The surface this binder covered was a stretch of helices and their adjoining loops, with aromatic and methionine side chains mixed among charged ones. It belongs to a mycothiol-dependent maleylpyruvate isomerase metal-binding domain-containing protein from Intrasporangiaceae. Nothing here was measured: every structure and every effect on binding is a computed prediction.

Target sequence: MNAQPDAGTLLERALDQTAGLISEVSPEHYDSPSTCEDWKVADLVRHVVASPQNFVSMFAGKDVDWANPPELGDDPAGDFRAGAETLLEQVRADQSGGSSDAAIPEFAVHGWDIATSIGSDTALDDDVAEHALSFMSANLTPDNRKGAFGPEVEATSDASVHDRLAAFAGRTVPATT

Starting design, a 63-residue minibinder: MTYDEFKEEFTKGMKKVKEFKRKVENGTATEEDAKEMRRVLRAFPALAKFLNEEDLEVLEKYQ

Folding the sequences together gives this model.
């Protein structure tokens, strides 16, 4: 049994996983529907590429326009990695670990979104997903937590942590097919 | 609550944390500011990690 990684390490792993998934996206994917309602894969990638800087701004207490990310440049994965480096510098300065805790869900959820939307074989990081689910669950009212995991799944079986995270995020999980 | 709704509300909560911290630093935090911050922390307990000891003293003062 390995010791649990700290939040900063998990964020770094989540960012690396997400960059790799962005690298798997090709122009043929862009016009396909994503797991995010109303978004094509191109819209999802635009959002995710902008997310590291949006978190930097959020942690600074600035207004964030989550809905209108910039257009993609020529190297989306490279742009993501550059933003990720900035975010990592900011969170490493946060001795509390709270910035890392709060940022991990974005990349865990959207990593699942990209992987599922393009049919990627990449194995998603269980520790990242578990941390993200724990963070999100702790920040809901007690009454809302059961609804976030879907009542029907609750009756008979253990969903994977990735399926539970995606369902919590409001996605329809394709594992039923 | 979906993740997108959660993210929007958490962003608003972070802004309120930063506003509260600024008022504490400037010596202008009021009892109503403390009540609002306690409401925010009940909704998003993780935001407490962004409060330092001085911030927490102000919350205790207006308990």
């Amino acid at each position: 049994m390995n010791a649990q990684p700290d939040a900063g390490t998990l964020l770094e792993r989540a960012l690396d996983q997400t960059a790799g998934l962005i690298s798997e996206v090709s122009p043929e994917h862009y016009d396909s529907p994503s797991t995010c309602e109303d978004w094509k894969v191109a819209d999802l990638v635009r959002h995710v590429v902008a997310s590291p800087q949006n978190f930097v701004s959020m942690f600074a207490g600035k207004d964030v326009d989550w809905a209108n990310p910039p257009e993609l440049g020529d190297d989306p994965a490279g742009d993501f990695r550059a933003g990720a480096e900035t975010l990592l510098e900011q969170v490493r300065a946060d001795q509390s670990g709270g910035s890392s805790d709060a940022a991990i869900p974005e990349f865990a959820v959207h990593g699942w979104d990209i992987a599922t939307s393009i049919g990627s074989d990449t194995a998603l990081d269980d520790d990242v997903a578990e941390h993200a689910l724990s963070f999100m669950s702790a920040n809901l009212t007690p009454d809302n937590r059961k609804g976030a995991f879907g009542p029907e799944v609750e009756a008979t079986s253990d969903a994977s942590v990735h399926d539970r995270l995606a369902a919590f995020a409001g996605r329809t999980v394709p594992a039923t097919t | 609550m979906t993740y997108d709704e959660f993210k929007e509300e958490f962003t608003k909560g972070m802004k309120k944390v930063k506003e509260f911290k600024r008022k504490v630093e400037n010596g202008t935090a009021t009892e109503e500011d403390a009540k609002e911050m306690r409401r925010v922390l009940r909704a998003f307990p993780a935001l407490a990690k962004f409060l330092n000891e001085e911030d927490l003293e102000v919350l205790e003062k207006y308990q």

The binder met the target mainly through its first and third helices. Each mutant was built on the running best, initially this starting design, and compared with it.

In the model, F6A appeared to leave the binder worse at binding the target. Phe6, in the first helix, had rested against the target's Phe135 and Asn139, whereas alanine made no lasting contact. The binder's Met1 and Tyr3 also lost some packing, so the ring probably both covered target surface and steadied its neighbours.

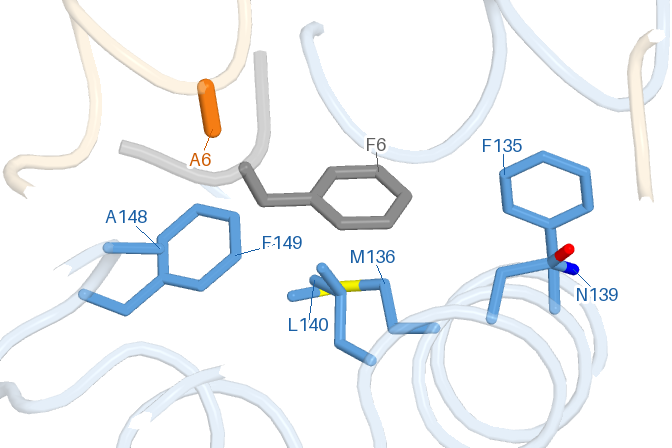
F6A beside the target's Phe135 and Asn139, with the old side chain in gray, the new one in orange and target residues in blue. Here and below, any dashes link polar atoms that lie close in one sampled model; the text counts only contacts that most of the models share.

Next came E8K with K49V, and the result was a far looser predicted binder than the running best. Glu8, in the first helix, had only grazed the target's Trp66, while Lys49, in the third, had lain against Gly98 and formed a salt bridge with Asp101. The mutant could not be placed reliably on the target. Valine cannot make that salt bridge, but the charge reversal at position 8 may also have mattered.

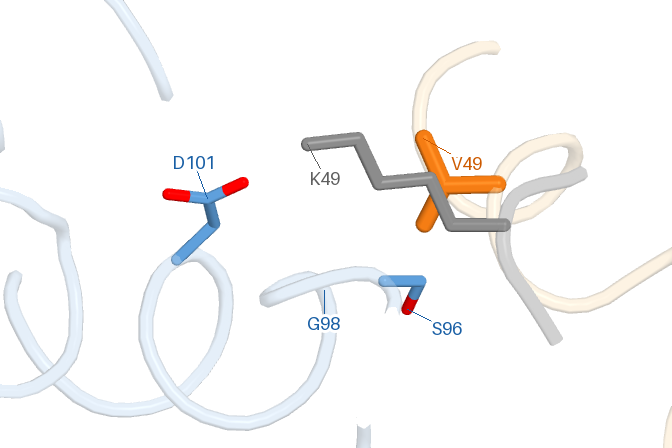
K49V with the target's Ser96, Gly98 and Asp101.

Carrying M14W and A46L, the binder was predicted to bind much less readily. Met14, in the first helix, had nestled against the target's Met58 and Phe59. Ala46, in the third, had touched Phe135 while its backbone hydrogen-bonded to Asn139. No trustworthy binding arrangement emerged, and either larger side chain could have crowded the interface.

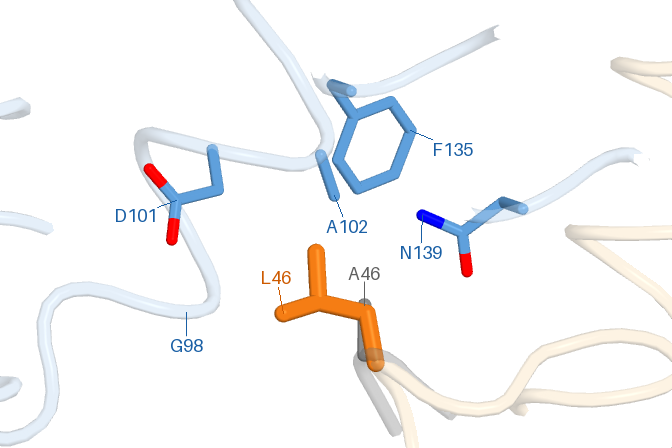
A46L near the target's Ala102, Phe135 and Asn139.

With D4S and F10Q, the modelled association seemed to hold, and the running best stayed in place. Both sit in the first helix. Asp4 had just brushed the target's Arg171, and serine made no stable contact. Phe10 had lain among Met58, Ala102 and Phe135; glutamine kept Met58 and hydrogen-bonded to the backbone of Ala102. That bond may have made up for the lost aromatic packing.

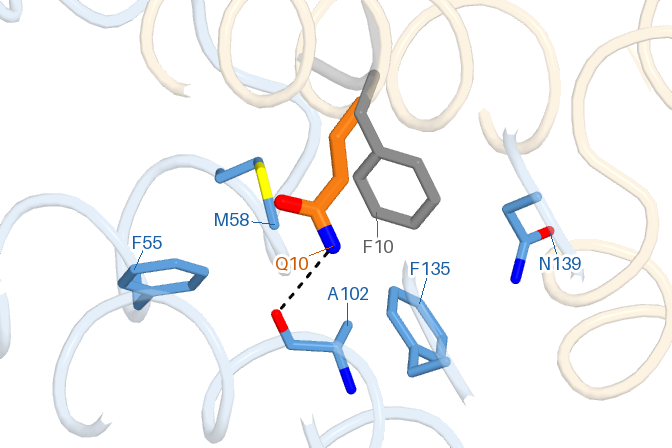
F10Q among the target's Met58, Ala102 and Phe135.

F44R together with K49I appeared to leave the binder worse at binding in the model. Phe44, in the loop before the third helix, had only skimmed the target's Asn139, and arginine found no steady partner. Ile49 gave up the salt bridge to Asp101 and hardly reached Gly98 and Phe135. The binder's Met1 gained contact with the target's Phe149, but the missing charge pair plausibly outweighed it, although the two substitutions were not separated.

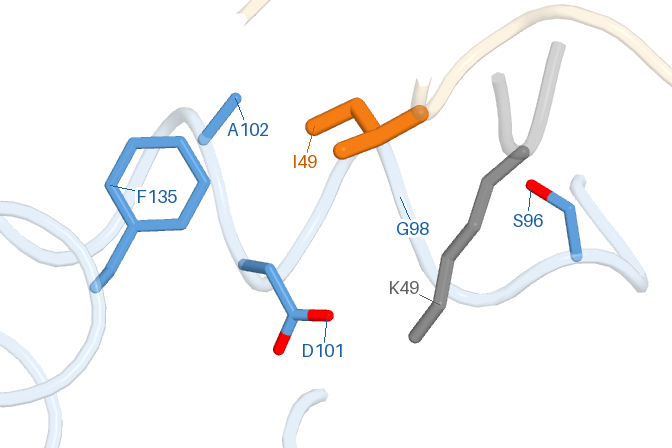
K49I with the target's Gly98, Asp101 and Phe135.

The pair K15H and A46Q gave a looser predicted binder than the running best. Lys15, in the first helix, had formed a salt bridge with the target's Asp63, which the shorter, mostly neutral histidine only grazed. Gln46 lay against Phe135 and Asn139 but lacked alanine's backbone hydrogen bond. The binder's Ala43 and Pro45 gained contacts with Asn144 and Thr141, while its Phe50 lost Phe59. Either missing polar interaction could have contributed.

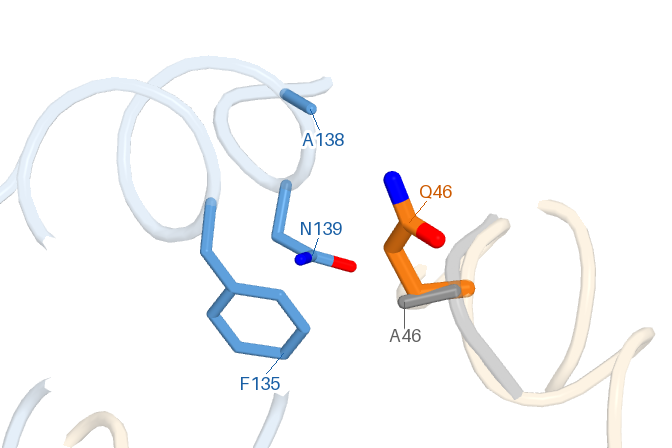
A46Q beside the target's Phe135, Ala138 and Asn139.

Given F6W, the binder was expected to bind about as before, and the substitution was not kept. Tryptophan stayed against the target's Phe135 but not Asn139. The binder's Ala43 and Pro45 picked up Asn144 and Thr141, while Met1 lost Leu140 and Phe10 lost Phe135. Set beside the alanine result, this suggested that position 6 benefited from a large hydrophobic ring, with no net reward for going bigger.

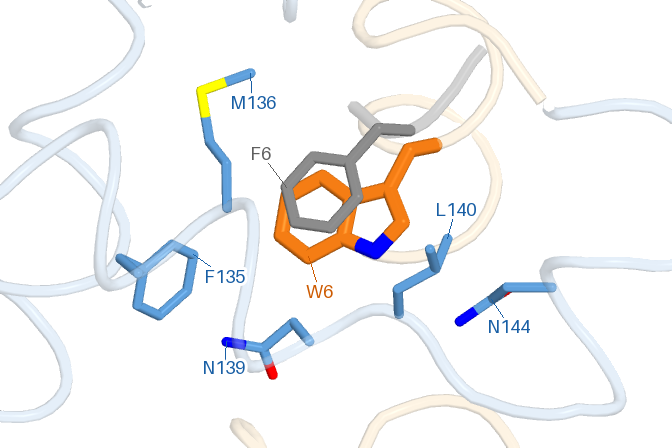
F6W with the target's Phe135, Asn139 and Asn144.

With F10Y, the predicted association deteriorated. Tyrosine touched the same target residues as phenylalanine, Met58, Ala102 and Phe135, but the binder's Phe50 came away from Phe59. Polarity alone is an unlikely explanation, since glutamine had been tolerated here alongside D4S. Perhaps a hydroxyl on the end of a rigid ring fitted poorly where a flexible amide could adjust.

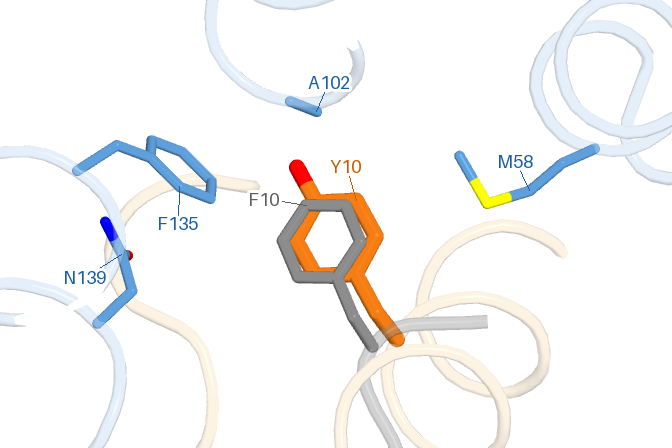
F10Y among the target's Met58, Ala102 and Phe135.

M14W on its own appeared to leave the modelled binder far worse at binding. Methionine's fit against the target's Met58 and Phe59 gave way to a complex too uncertain to interpret. This substitution was therefore enough to account for the earlier result with A46L, leaving the leucine's own effect unknown. The site probably suited a slim, flexible side chain better than a broad indole.

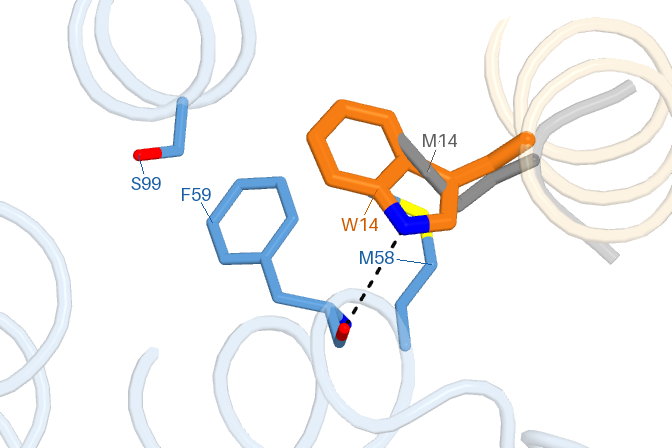
M14W next to the target's Met58, Phe59 and Ser99.

Combining F6H and A46G produced a much looser predicted binder, with no dependable placement on the target. Both original residues had contacted the target's Phe135 and Asn139. Histidine is smaller and more polar than phenylalanine, and glycine removes a methyl group and tends to destabilize helices. The pair may have weakened the same patch from two sides.

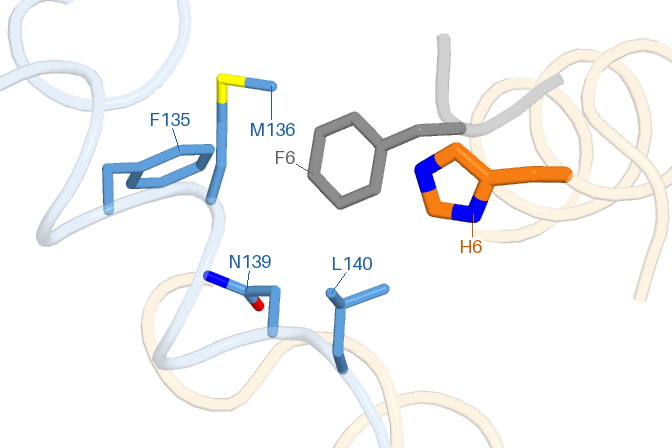
F6H, with the mutant laid onto the earlier design's pose, near the target's Phe135 and Asn139.

Carrying T2Y, the binder was predicted to bind more readily, and this mutant became the running best. Thr2, at the start of the first helix, had scarcely reached the target's Ala169. Tyrosine spread across Phe149 to Glu152 and Phe168 to Gly170, hydrogen-bonding to the backbone of Gly150 and Pro151. Its ring and hydroxyl seem to have recruited largely unused surface. Further away, the binder's Arg42 gained a salt bridge to Asp143 and the backbone of Ala43 bonded to Thr141 and Asn144, while Met1 lost Leu140.

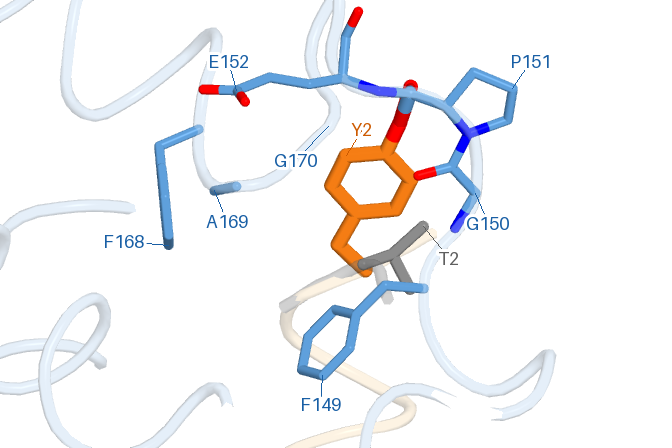
T2Y with the target's Phe149 to Glu152 and Phe168 to Gly170.

With K7L and E60K added, the modelled association improved, and both were carried forward with Tyr2. Lys7, in the first helix, had hydrogen-bonded to the target's His47, formed a salt bridge with Glu106 and leaned on Phe55 and Trp66. Leucine kept only the aromatic partners, and the binder's Lys18 lost contact with Ala60. Burying a charge costs solvation, so a hydrophobic residue may have suited this spot despite the lost bonds. Binder position 60, in the fourth helix, had no lasting target contact either way, though an indirect contribution cannot be excluded.

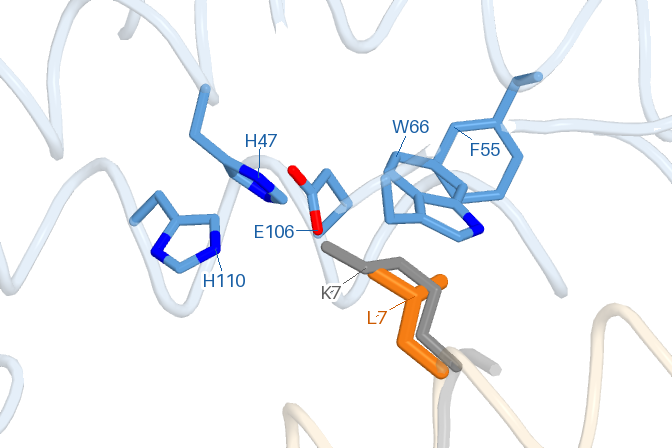
K7L among the target's His47, Phe55, Trp66 and Glu106.

In the model, P45L with K49Q appeared to leave the binder far worse at binding. Pro45, at the start of the third helix, had sat against the target's Asn139 and Thr141, whereas leucine only brushed Ala138 and Asn139. Gln49 stayed loosely near Gly98 and Asp101 without a salt bridge, and the binder's Phe6 lost Phe135 and Asn139. Every mutant that replaced Lys49 had fared worse, which points to its charge, but each also carried another substitution.

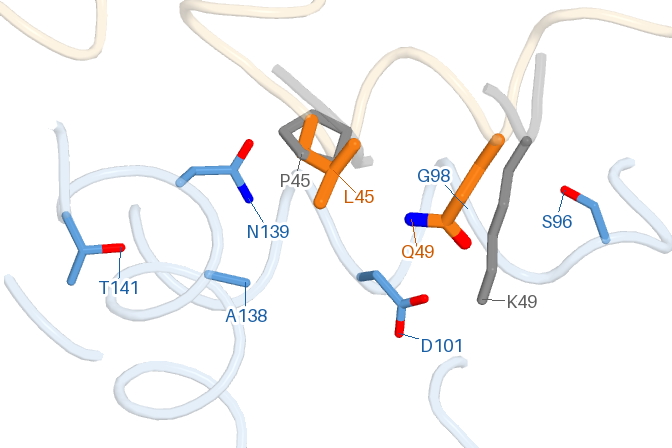
P45L and K49Q with the target's Gly98, Asp101, Asn139 and Thr141.

F50G yielded a far looser predicted binder than the running best. Phe50, in the third helix, had covered the target's Phe59, Gly98 and Ser99; glycine merely came near Gln95 and Ser96. The binder shifted on the target, and its Tyr3 lost hydrogen bonds to Glu106 and Ala169. New contacts from Tyr3, Asp4 and Leu7 to the target's Ala102, Trp66 and Met58 did not compensate. The ring probably helped set the whole binder's orientation.

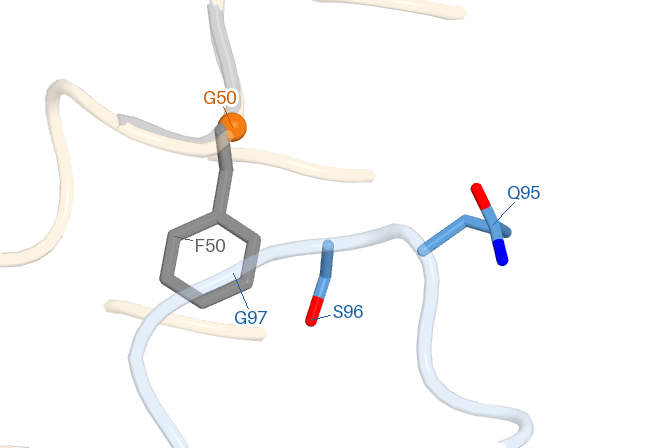
F50G, with the old binder laid onto the new pose, beside the target's Gln95, Ser96 and Gly97.

Given D4E, the binder was expected to bind more readily, and the mutant became the running best. Aspartate had only grazed the target's His110 and Arg171. Glutamate, one methylene longer, formed a salt bridge with Arg171 and lay against Trp39. It also approached the like-charged Asp113, apparently an affordable cost. Reach seems to have been what counted, since the short serine had made no stable contact either.

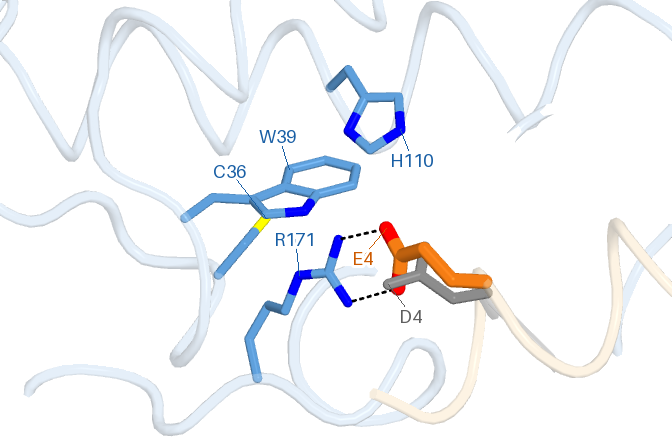
D4E with the target's Trp39, His110 and Arg171.

With L7G, the predicted association deteriorated sharply. Leucine had filled the space against the target's Phe55 and Trp66, and without it the model found no convincing complex. Lysine had also touched those rings, so a side chain long enough to cover them seemed important. Glycine may have loosened the first helix as well.

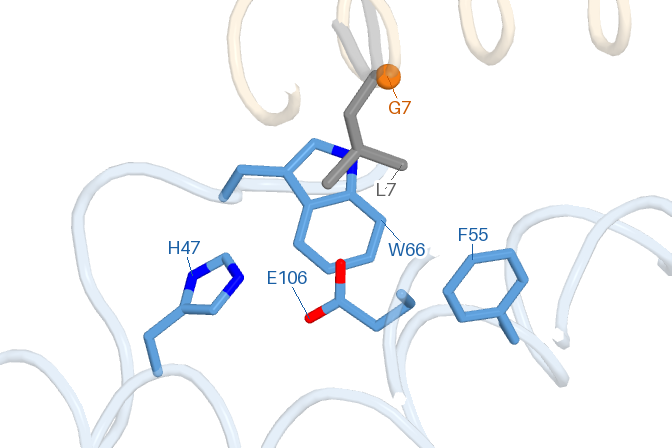
L7G, with the mutant laid onto the earlier design's pose, near the target's Phe55 and Trp66.

The best design overall carried T2Y, D4E, K7L and E60K. It was predicted to bind far better than the starting design, with a confidently modelled interface. In that complex, Tyr2 retained its packing against the target's Phe149 and Ala169, but not its earlier hydrogen bonds.

Final design: MYYEEFLEEFTKGMKKVKEFKRKVENGTATEEDAKEMRRVLRAFPALAKFLNEEDLEVLKKYQ

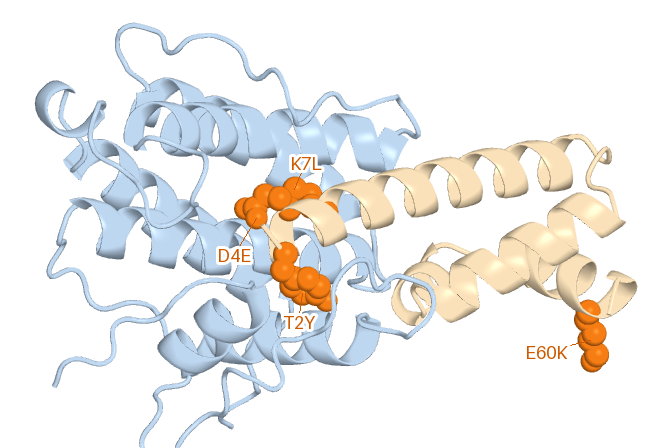
The whole final complex, with the target in pale blue, the binder in pale orange and side chains that differ from the start as orange spheres.

For this target, the predictions favored a first helix with a largely hydrophobic face: tyrosine at binder position 2 against the target's Phe149 and Ala169, phenylalanine or tryptophan at 6 against Phe135, leucine at 7 against Phe55 and Trp66, and methionine at 14 against Met58 and Phe59. Position 10 accepted phenylalanine or, in a double mutant, glutamine. The binder's Tyr3, never substituted, hydrogen-bonded to Glu106 and Ala169. On the third helix, the predictions favored phenylalanine at 50 against Phe59 and, less certainly, proline at 45 and alanine at 46 beside Asn139.

Among charged residues, they favored glutamate at 4, long enough to reach the target's Arg171, and probably lysines at 15 and 49 to pair with Asp63 and Asp101. They argued against stripping the side chains at 6, 7 or 50, putting tyrosine at 10, or forcing tryptophan into 14.